The target is a C6 domain-containing protein from Caenorhabditis.

Target sequence: MRILILLFPFLARFSDTCAPTRSATPIVCACATSEVALLYRIDGSEGGAEAIQPLGAVTQSDANNCPTTYSITCPAPADNPTAPVSYIFQDQLSGPIVGVDVINLNCTDGNWLYLDAQNGQSLVVSVSCQWAPP

Starting minibinder sequence: LDDLLKELDEVDDEVFGAYGSILKSHAKKLKELKKKKDEDVSDEQIKKYINNLKNFIKYLKEWKEENA

Predicted starting complex, target first:
């Protein structure tokens, strides 16, 4: 009858050992990739242009797994791999960028910024890609 | 600015193909942005756009010479 006094359920309730691993504050990232729209469309051209689907990938993150670099590619068409491809930001409000294989957006103060050697930093909230087939 | 717009008006579709249409679309957009600069668009944003178009034209000319 003393076997019930050593109720092993106390050891099965290891919930107390999980409490120290709980963070009091959830991690909220300063930037999210959803803040940049990747648009398959023609911006501003009247003819001869063709859209390319922009491709995005997080290429750097911080210690909390928050994105710090978002890399966007306008892939050249497979049948014209040397064709100029342009990156257009915010429906022609910014860009066009040409002659690069990838654009890198850096998270700064909650914004995705493109750093250009000539122009400095530019806010990016959307990217579209286009080229002109022969 | 005016020099760039003149160069863009002189873009020959035979030389640039359909990229001429792309450049002319940007020239049109730049003219629209210039009209609105005091209300919606800064002078710095317009200068950045101009620099990007100059680079685009230069890149296309170099690409055409290598792939002619």
């Amino acid at each position: 009858m003393r076997i019930l006094i050593l109720l092993f359920p106390f050891l099965a309730r290891f919930s107390d050992t999980c409490a120290p691993t709980r963070s009091a504050t959830p991690i909220v990232c300063a930037c999210a990739t959803s803040e940049v729209a990747l648009l398959y469309r023609i911006d501003g051209s009247e003819g001869g242009a063709e859209a390319i689907q922009p491709l995005g990938a997080v290429t750097q993150s911080d210690a909390n797994n928050c994105p710090t670099t978002y890399s966007i590619t306008c892939p050249a068409p497979a049948d014209n791999p040397t064709a100029p491809v342009s990156y257009i930001f915010q429906d022609q409000l910014s860009g066009p960028i040409v002659g690069v294989d990838v654009i890198n957006l850096n998270c700064t103060d909650g914004n995705w910024l493109y750093l250009d050697a000539q122009n400095g930093q530019s806010l990016v909230v959307s990217v579209s890609c286009q080229w002109a087939p022969p | 600015l005016d020099d760039l717009l003149k160069e863009l008006d002189e873009v020959d579709d035979e030389v640039f193909g359909a990229y001429g249409s792309i450049l002319k679309s940007h020239a049109k957009k730049l003219k629209e942005l210039k009209k609105k600069k005091d209300e919606d668009v800064s002078d710095e944003q317009i200068k950045k756009y101009i620099n990007n178009l100059k680079n685009f034209i230069k890149y296309l000319k170099e690409w055409k010479e290598e792939n002619a």

All structures and binding outcomes here are computed predictions, untested by experiment.

Round 1. In the binder, A18 rests against target G48 and A132, I22 meets target A49, and I50 makes no lasting contact. Do A18G, I22M and I50A together favour binding or disfavour it?

Prediction: They favour it, and all three are carried forward. G18 only grazes the target, while M22 keeps target A49 and adds Q130 and W131. Methionine's longer reach may help, though it is not tested alone.

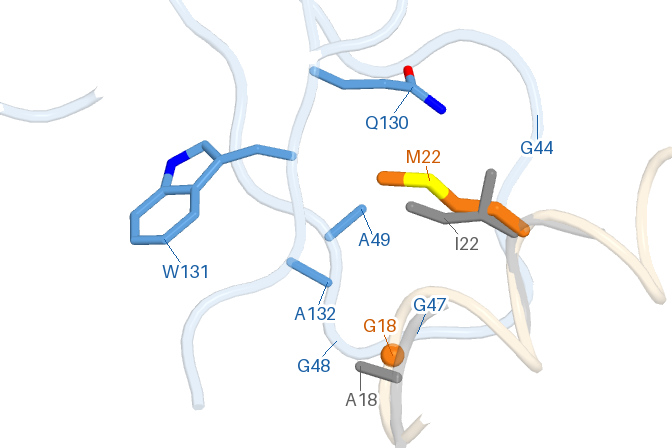
I22M and A18G near target G48, A49, Q130, W131 and A132, with old side chains gray, new ones orange and target residues blue. In every panel, a dashed line is a polar contact in that particular model; the description keeps to bonds found in a majority of the models.

Round 2. Binder V41 touches target L93, N51 meets target Q118 and N119, and Y59 lies against target P84, V98 and G99. What is the expected outcome of V41M, N51R and Y59R?

Prediction: Probably diminished binding, so the round 1 design stays. R51 still hydrogen-bonds to target N119, but M41 only brushes target L93 and R59 loses target P84. Arginine may cover that proline less well than a ring does.

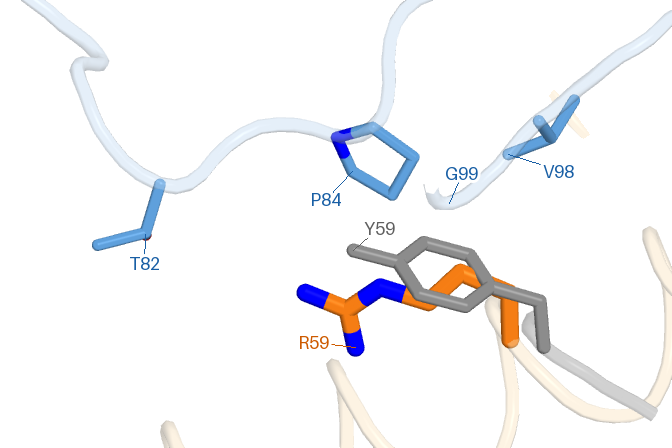
Y59R beside target P84, V98 and G99.

Round 3. Binder S21 touches target E46 and hydrogen-bonds to the G47 backbone, K29 meets target Q92 and L93, and L53 sits on target P96. Is binding gained or reduced with S21T, K29Q and L53F?

Prediction: Reduced. T21 contacts target G47 and G48 without the hydrogen bond, Q29 keeps only target Q92, and F53 scarcely reaches target P96. The missing bond and looser packing could both contribute.

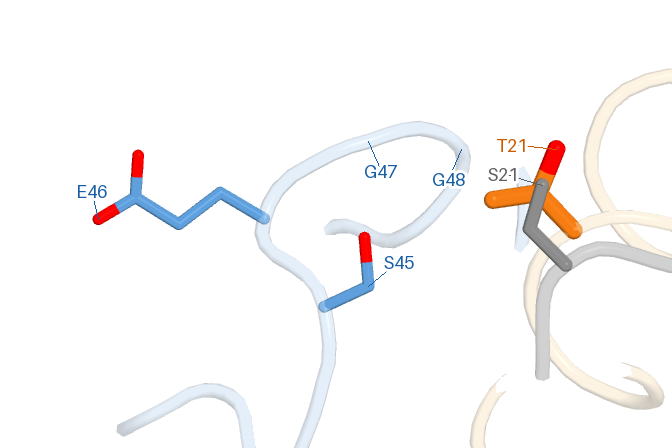
S21T beside target E46, G47 and G48.

Round 4. Binder K24 grazes target E46, Q45 touches target L93, and N52 hydrogen-bonds to target N119 and the S94 and G95 backbone. How do K24P, Q45E and N52L alter the interaction?

Prediction: It is greatly diminished. P24 and E45 make no lasting contact, and L52 meets target S94 and G95 without hydrogen bonds. Leucine cannot replace the amide's polar links, and proline may also distort the binder's second helix.

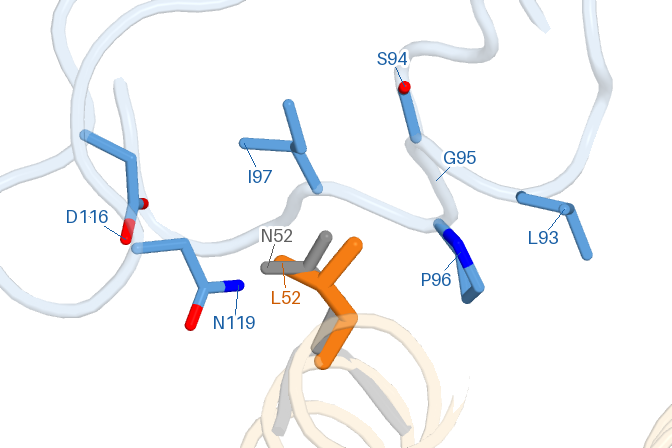
N52L among target S94, G95, P96 and N119.

Round 5. Binder K28 forms a salt bridge with target E46, while N51 and N52 both bond to target N119, N52 also holding the target's S94 and G95 backbone. Do K28I, N51K and N52S favour binding or disfavour it?

Prediction: They disfavour it. The salt bridge disappears, and K51 bonds to the target's Q118 backbone instead. S52 keeps its bonds to target S94 and N119 but not G95, suggesting that serine only partly replaces asparagine.

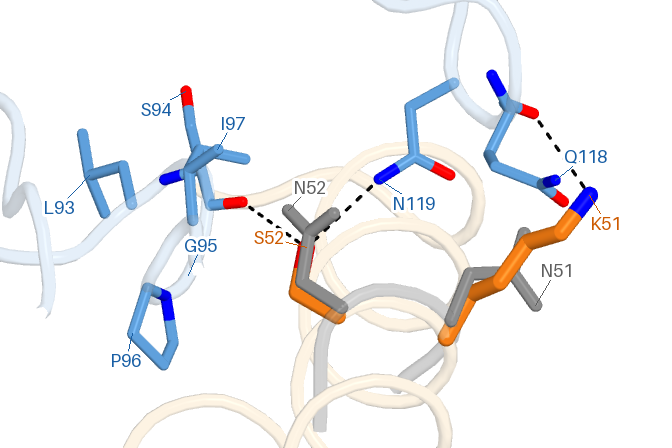
N52S and N51K near target S94, G95, Q118 and N119.

Round 6. Binder K29 contacts target Q92 and L93, K48 bonds to target N119 and the Q121 backbone, and L53 touches target P96. What outcome is expected from K29E, K48N and L53H?

Prediction: Probably much weaker binding. E29 makes only glancing contacts, and N48 loses target Q121, perhaps being too short. H53 still meets target P96, but binder H26 and Y49 no longer do.

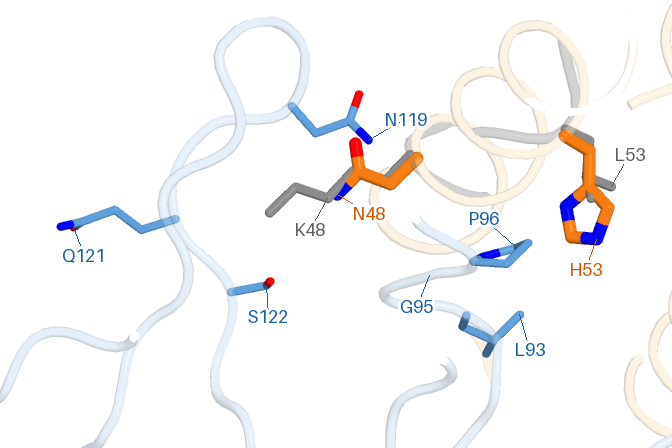
K48N and L53H near target P96, N119 and Q121.

Round 7. Binder S25 hydrogen-bonds to the target's S45 backbone, while Y59 and L60 both lean on target P84. Is binding gained or reduced with S25A, Y59F and L60N?

Prediction: Sharply reduced. F59 preserves the tyrosine's contacts, but A25 loses the hydrogen bond and N60 hardly touches target P84. Removing serine's hydroxyl and placing a polar amide by the proline are the likelier causes.

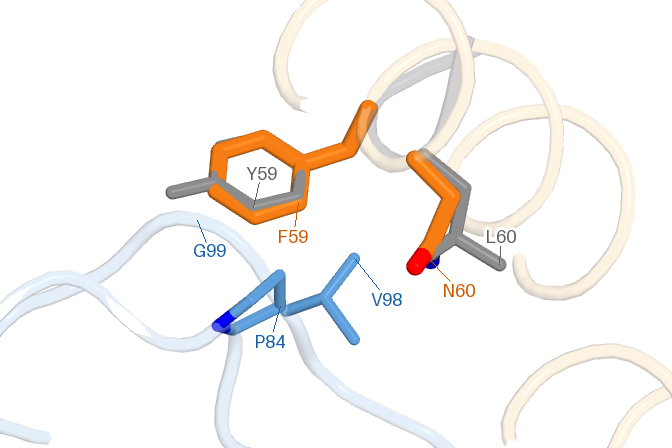
Y59F and L60N beside target P84, V98 and G99.

Round 8. Binder Y19 bonds to the target's P84 backbone and contacts its W131 and A132. Binder L33 grazes target L93, and L53 meets target P96. How do Y19R, L33A and L53I change the interaction?

Prediction: It is much diminished. R19 loses the hydrogen bond and target W131, A33 remains marginal, and I53 only skims target P96. Tyrosine's ring and leucine's shape may both fit better than their replacements.

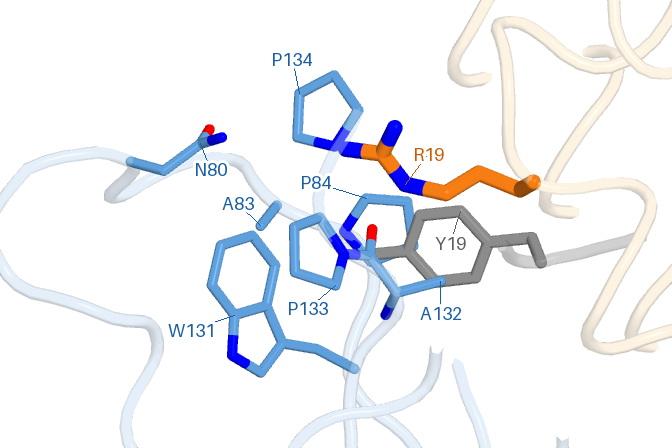
Y19R near target P84, W131 and A132.

Round 9. Binder M22 spans target A49, Q130 and W131. Binder K29 and Y49 share target Q92 and L93, with Y49 also on target P96. Do M22I, K29R and Y49F favour binding or disfavour it?

Prediction: They disfavour it. R29 gains a bond to the target's D91 backbone, but I22 keeps only target A49 and F49 only target P96. As in round 1, methionine's reach seems useful.

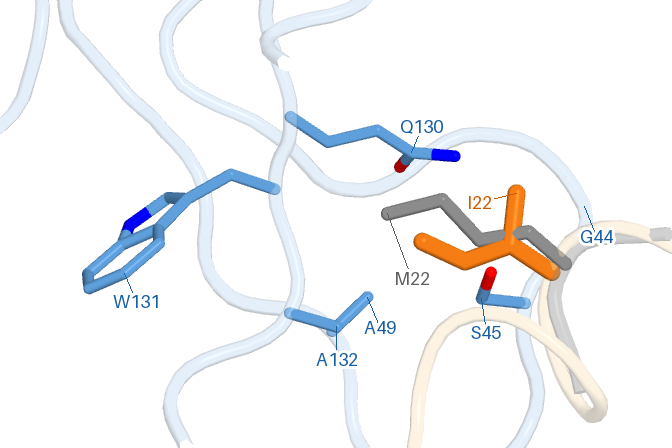
M22I near target A49, Q130 and W131.

Round 10. Binder K28 pairs with target E46, L33 brushes target L93, and F56 covers target S86, P96 and V98. What is the expected outcome of K28L, L33T and F56R?

Prediction: Probably a large loss of binding. No reliable bound arrangement emerges, so the new contacts are unknown. Placing a charge against the largely nonpolar patch under F56 is a plausible cause.

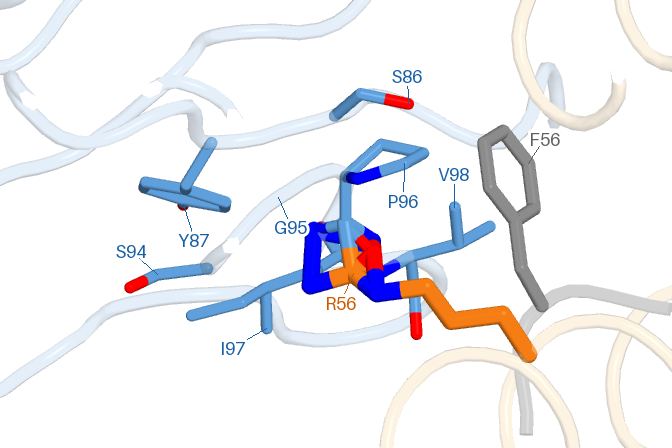
F56R with target S86, P96 and V98.

Round 11. Binder S21 bonds to the target's G47 backbone, K24 skims target E46, and L53 rests on target P96. Is binding gained or reduced with S21N, K24N and L53D?

Prediction: Greatly reduced. N21 preserves the bond and N24 has no steady partner. D53 hardly meets target P96, which binder Y49 also leaves. A carboxylate probably suits this nonpolar ring poorly.

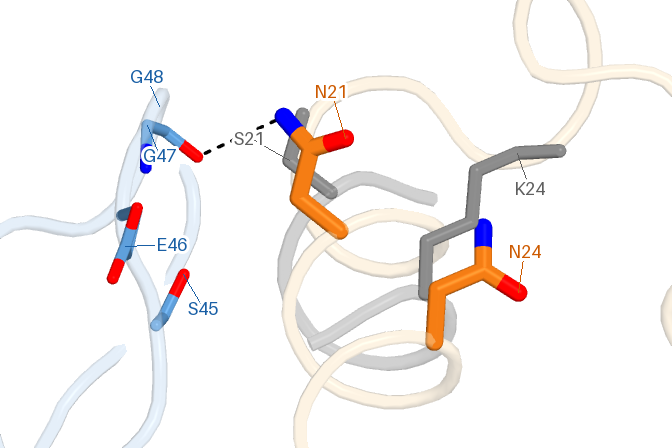
S21N and K24N beside target E46 and G47.

Round 12. Binder M22 touches target A49, Q130 and W131, K28 pairs with target E46, and F56 lies across target S86, P96 and V98. How do M22L, K28N and F56A affect the interaction?

Prediction: It is strongly diminished. L22 retains only target Q130, A56 retains only target V98, and the salt bridge goes. Thinner packing on both helices likely explains much of the loss.

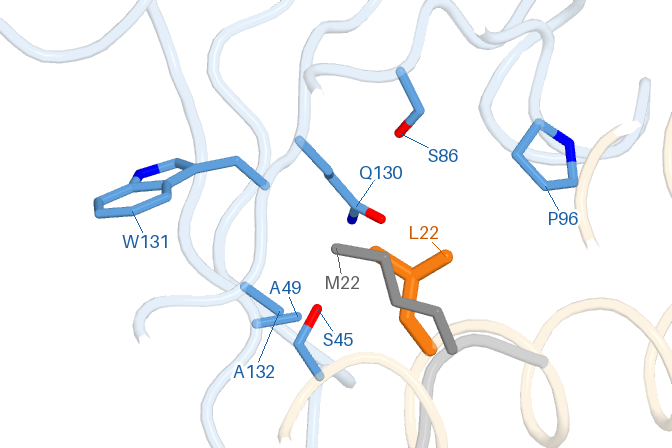
M22L near target A49, Q130 and W131.

Round 13. Binder G18 grazes target G47, G48 and A132, N51 bonds to target N119, and W63 bonds to the target's T82 backbone. Do G18E, N51T and W63F favour binding or disfavour it?

Prediction: They strongly disfavour it. E18 reaches target A132, P133 and P134, while T51 and F63 stay in contact without their hydrogen bonds. Phenylalanine lacks tryptophan's ring NH, and the added packing apparently cannot offset the lost bonds.

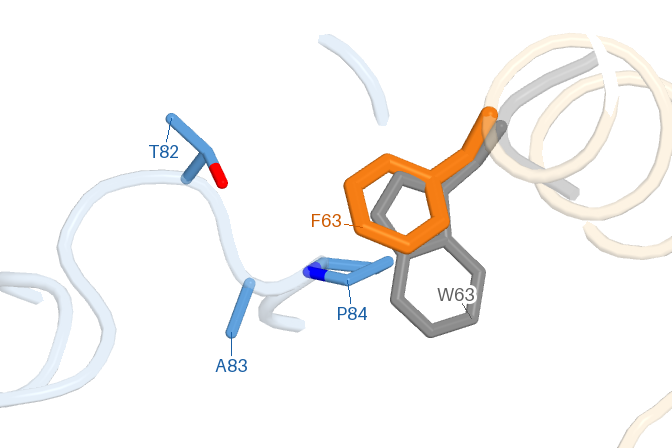
W63F beside target T82, A83 and P84.

Round 14. Binder L33 brushes target L93, and N55 bonds to target Q118. Binder Y49 contacts target Q92, L93 and P96, with a backbone bond to L93. What outcome is expected from L33Q, Y49L and N55I?

Prediction: Probably about unchanged binding, so the round 1 design stays. Q33 and L49 both contact target L93, and I55 loses the hydrogen bond. New contacts from binder S25 and H26 to target Q92 may balance the losses.

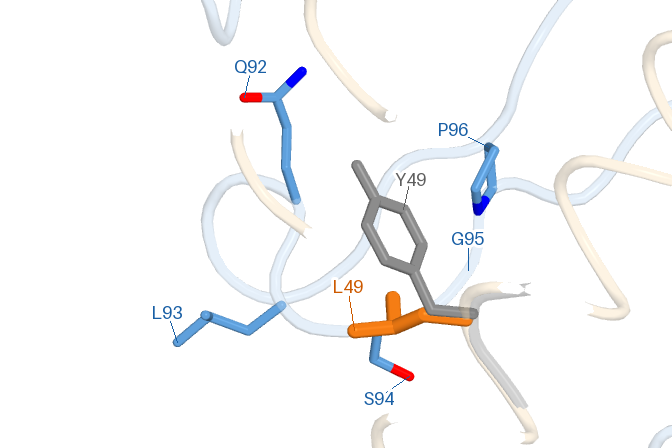
Y49L beside target Q92, L93, S94 and P96.

Round 15. Binder L33 lightly touches target L93, K48 bonds to target N119 and Q121, and N55 bonds to target Q118. Is binding gained or reduced with L33I, K48M and N55L?

Prediction: Heavily reduced. I33 and L55 make only faint contacts, and M48 lies against target L93, S94 and N119 without hydrogen bonds. The target's stretch from Q118 to Q121 seems to prefer polar partners.

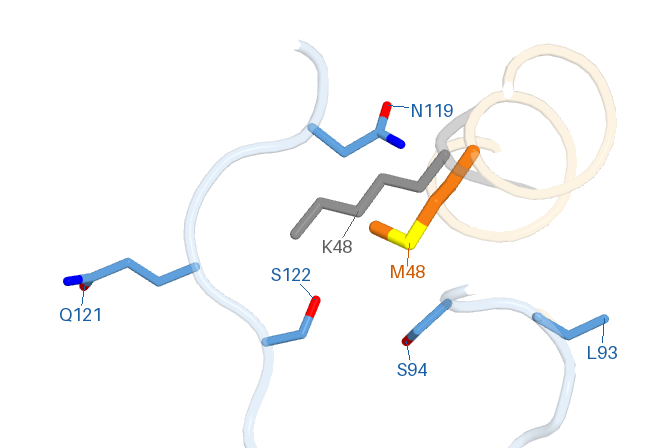
K48M near target L93, S94, N119 and Q121.

Round 16. Binder K48 reaches the target's Q121 backbone, N52 bonds to target S94, G95 and N119, and F56 covers target S86, P96 and V98. How do K48D, N52E and F56W alter the interaction?

Prediction: It is greatly diminished. W56 keeps the same partners, but D48 loses target Q121. E52 gives up the backbone bonds and sits near target D116, where like charges probably repel.

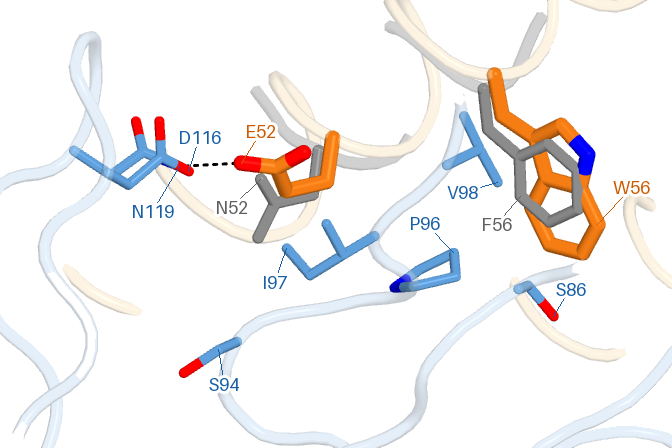
N52E and F56W among target S86, P96, V98, D116 and N119.

Round 17. Binder G20 has no lasting contact, Y49 meets target Q92, L93 and P96, and Y59 meets target P84, V98 and G99. Do G20A, Y49L and Y59H favour binding or disfavour it?

Prediction: They favour it, and this becomes the best design so far. A20 stays clear of the target, L49 only grazes target Q92 and G95, and H59 keeps the tyrosine's partners. Binder H26 gains target Q92, and W63 gains target A83. These contacts do not clearly explain the improvement; alanine may steady the helix better than glycine.

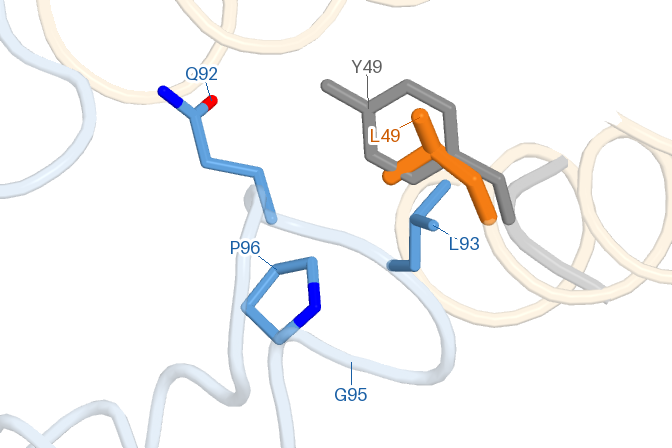
Y49L beside target Q92, L93, G95 and P96.

Round 18. Binder L33 now rests on target L93, F56 on target S86, P96 and V98, and L60 on target P84. What is the expected outcome of L33N, F56L and L60M?

Prediction: Probably much diminished binding. N33 keeps its partner, but L56 holds only target V98, and both M60 and binder H59 lose target P84. Hydrophobicity alone seems insufficient without the shape to cover the prolines.

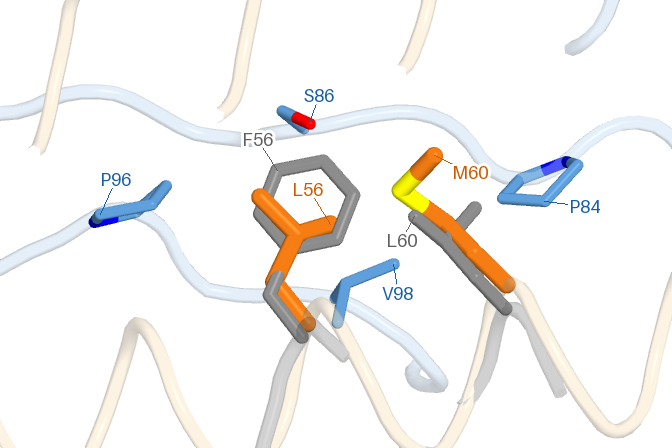
F56L and L60M near target P84, S86, P96 and V98.

Round 19. Binder K48 bonds to the target's Q121 backbone, L49 skims target Q92 and G95, and N51 engages target Q118 and N119. Is binding gained or reduced with K48R, L49W and N51R?

Prediction: Greatly reduced. R48 bonds to target N119 and S122 instead, W49 bonds to the target's Q92 and L93 backbone, and R51 keeps its partners. The new contacts do not explain the drop, although the added bulk may disturb binder N52, which loses its bond to target G95.

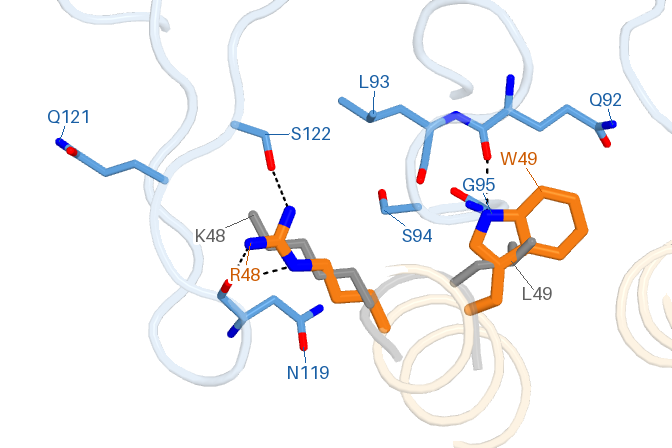
K48R and L49W near target Q92, L93, N119, Q121 and S122.

The best design overall comes from round 17 and carries the substitutions A18G, G20A, I22M, Y49L, I50A and Y59H. Its interface is modelled with confidence, and its predicted binding is far better than that of the starting design.

Final sequence: LDDLLKELDEVDDEVFGGYASMLKSHAKKLKELKKKKDEDVSDEQIKKLANNLKNFIKHLKEWKEENA

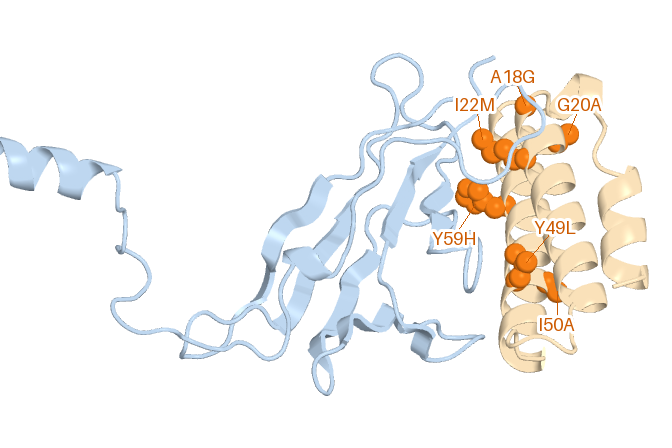
The whole final complex, with the target pale blue, the binder pale orange and side chains that differ from the start as orange spheres.

Because substitutions always come in groups, the preferences at single positions are inferences. The predictions favour close nonpolar packing over target P84, P96 and V98, supplied by binder F56, L53 and L60 and a ring at position 59. They also favour a long, flexible methionine at binder position 22, reaching target A49, Q130 and W131.

Around this core, the predictions favour side chains that hydrogen-bond to the target's backbone: binder Y19 to target P84, W63 to T82, S25 to S45, K48 to Q121 and N52 to G95. Binder N51 and N55 offer amides to target N119 and Q118, and binder K28 complements target E46. Leucine is enough at binder position 49.

The predictions argue against charged or smaller residues at binder position 56, polar ones at 53 and 60, an acid near target D116, and proline within the second helix. Larger side chains that add contacts are not expected to help if they disturb the existing hydrogen bonds.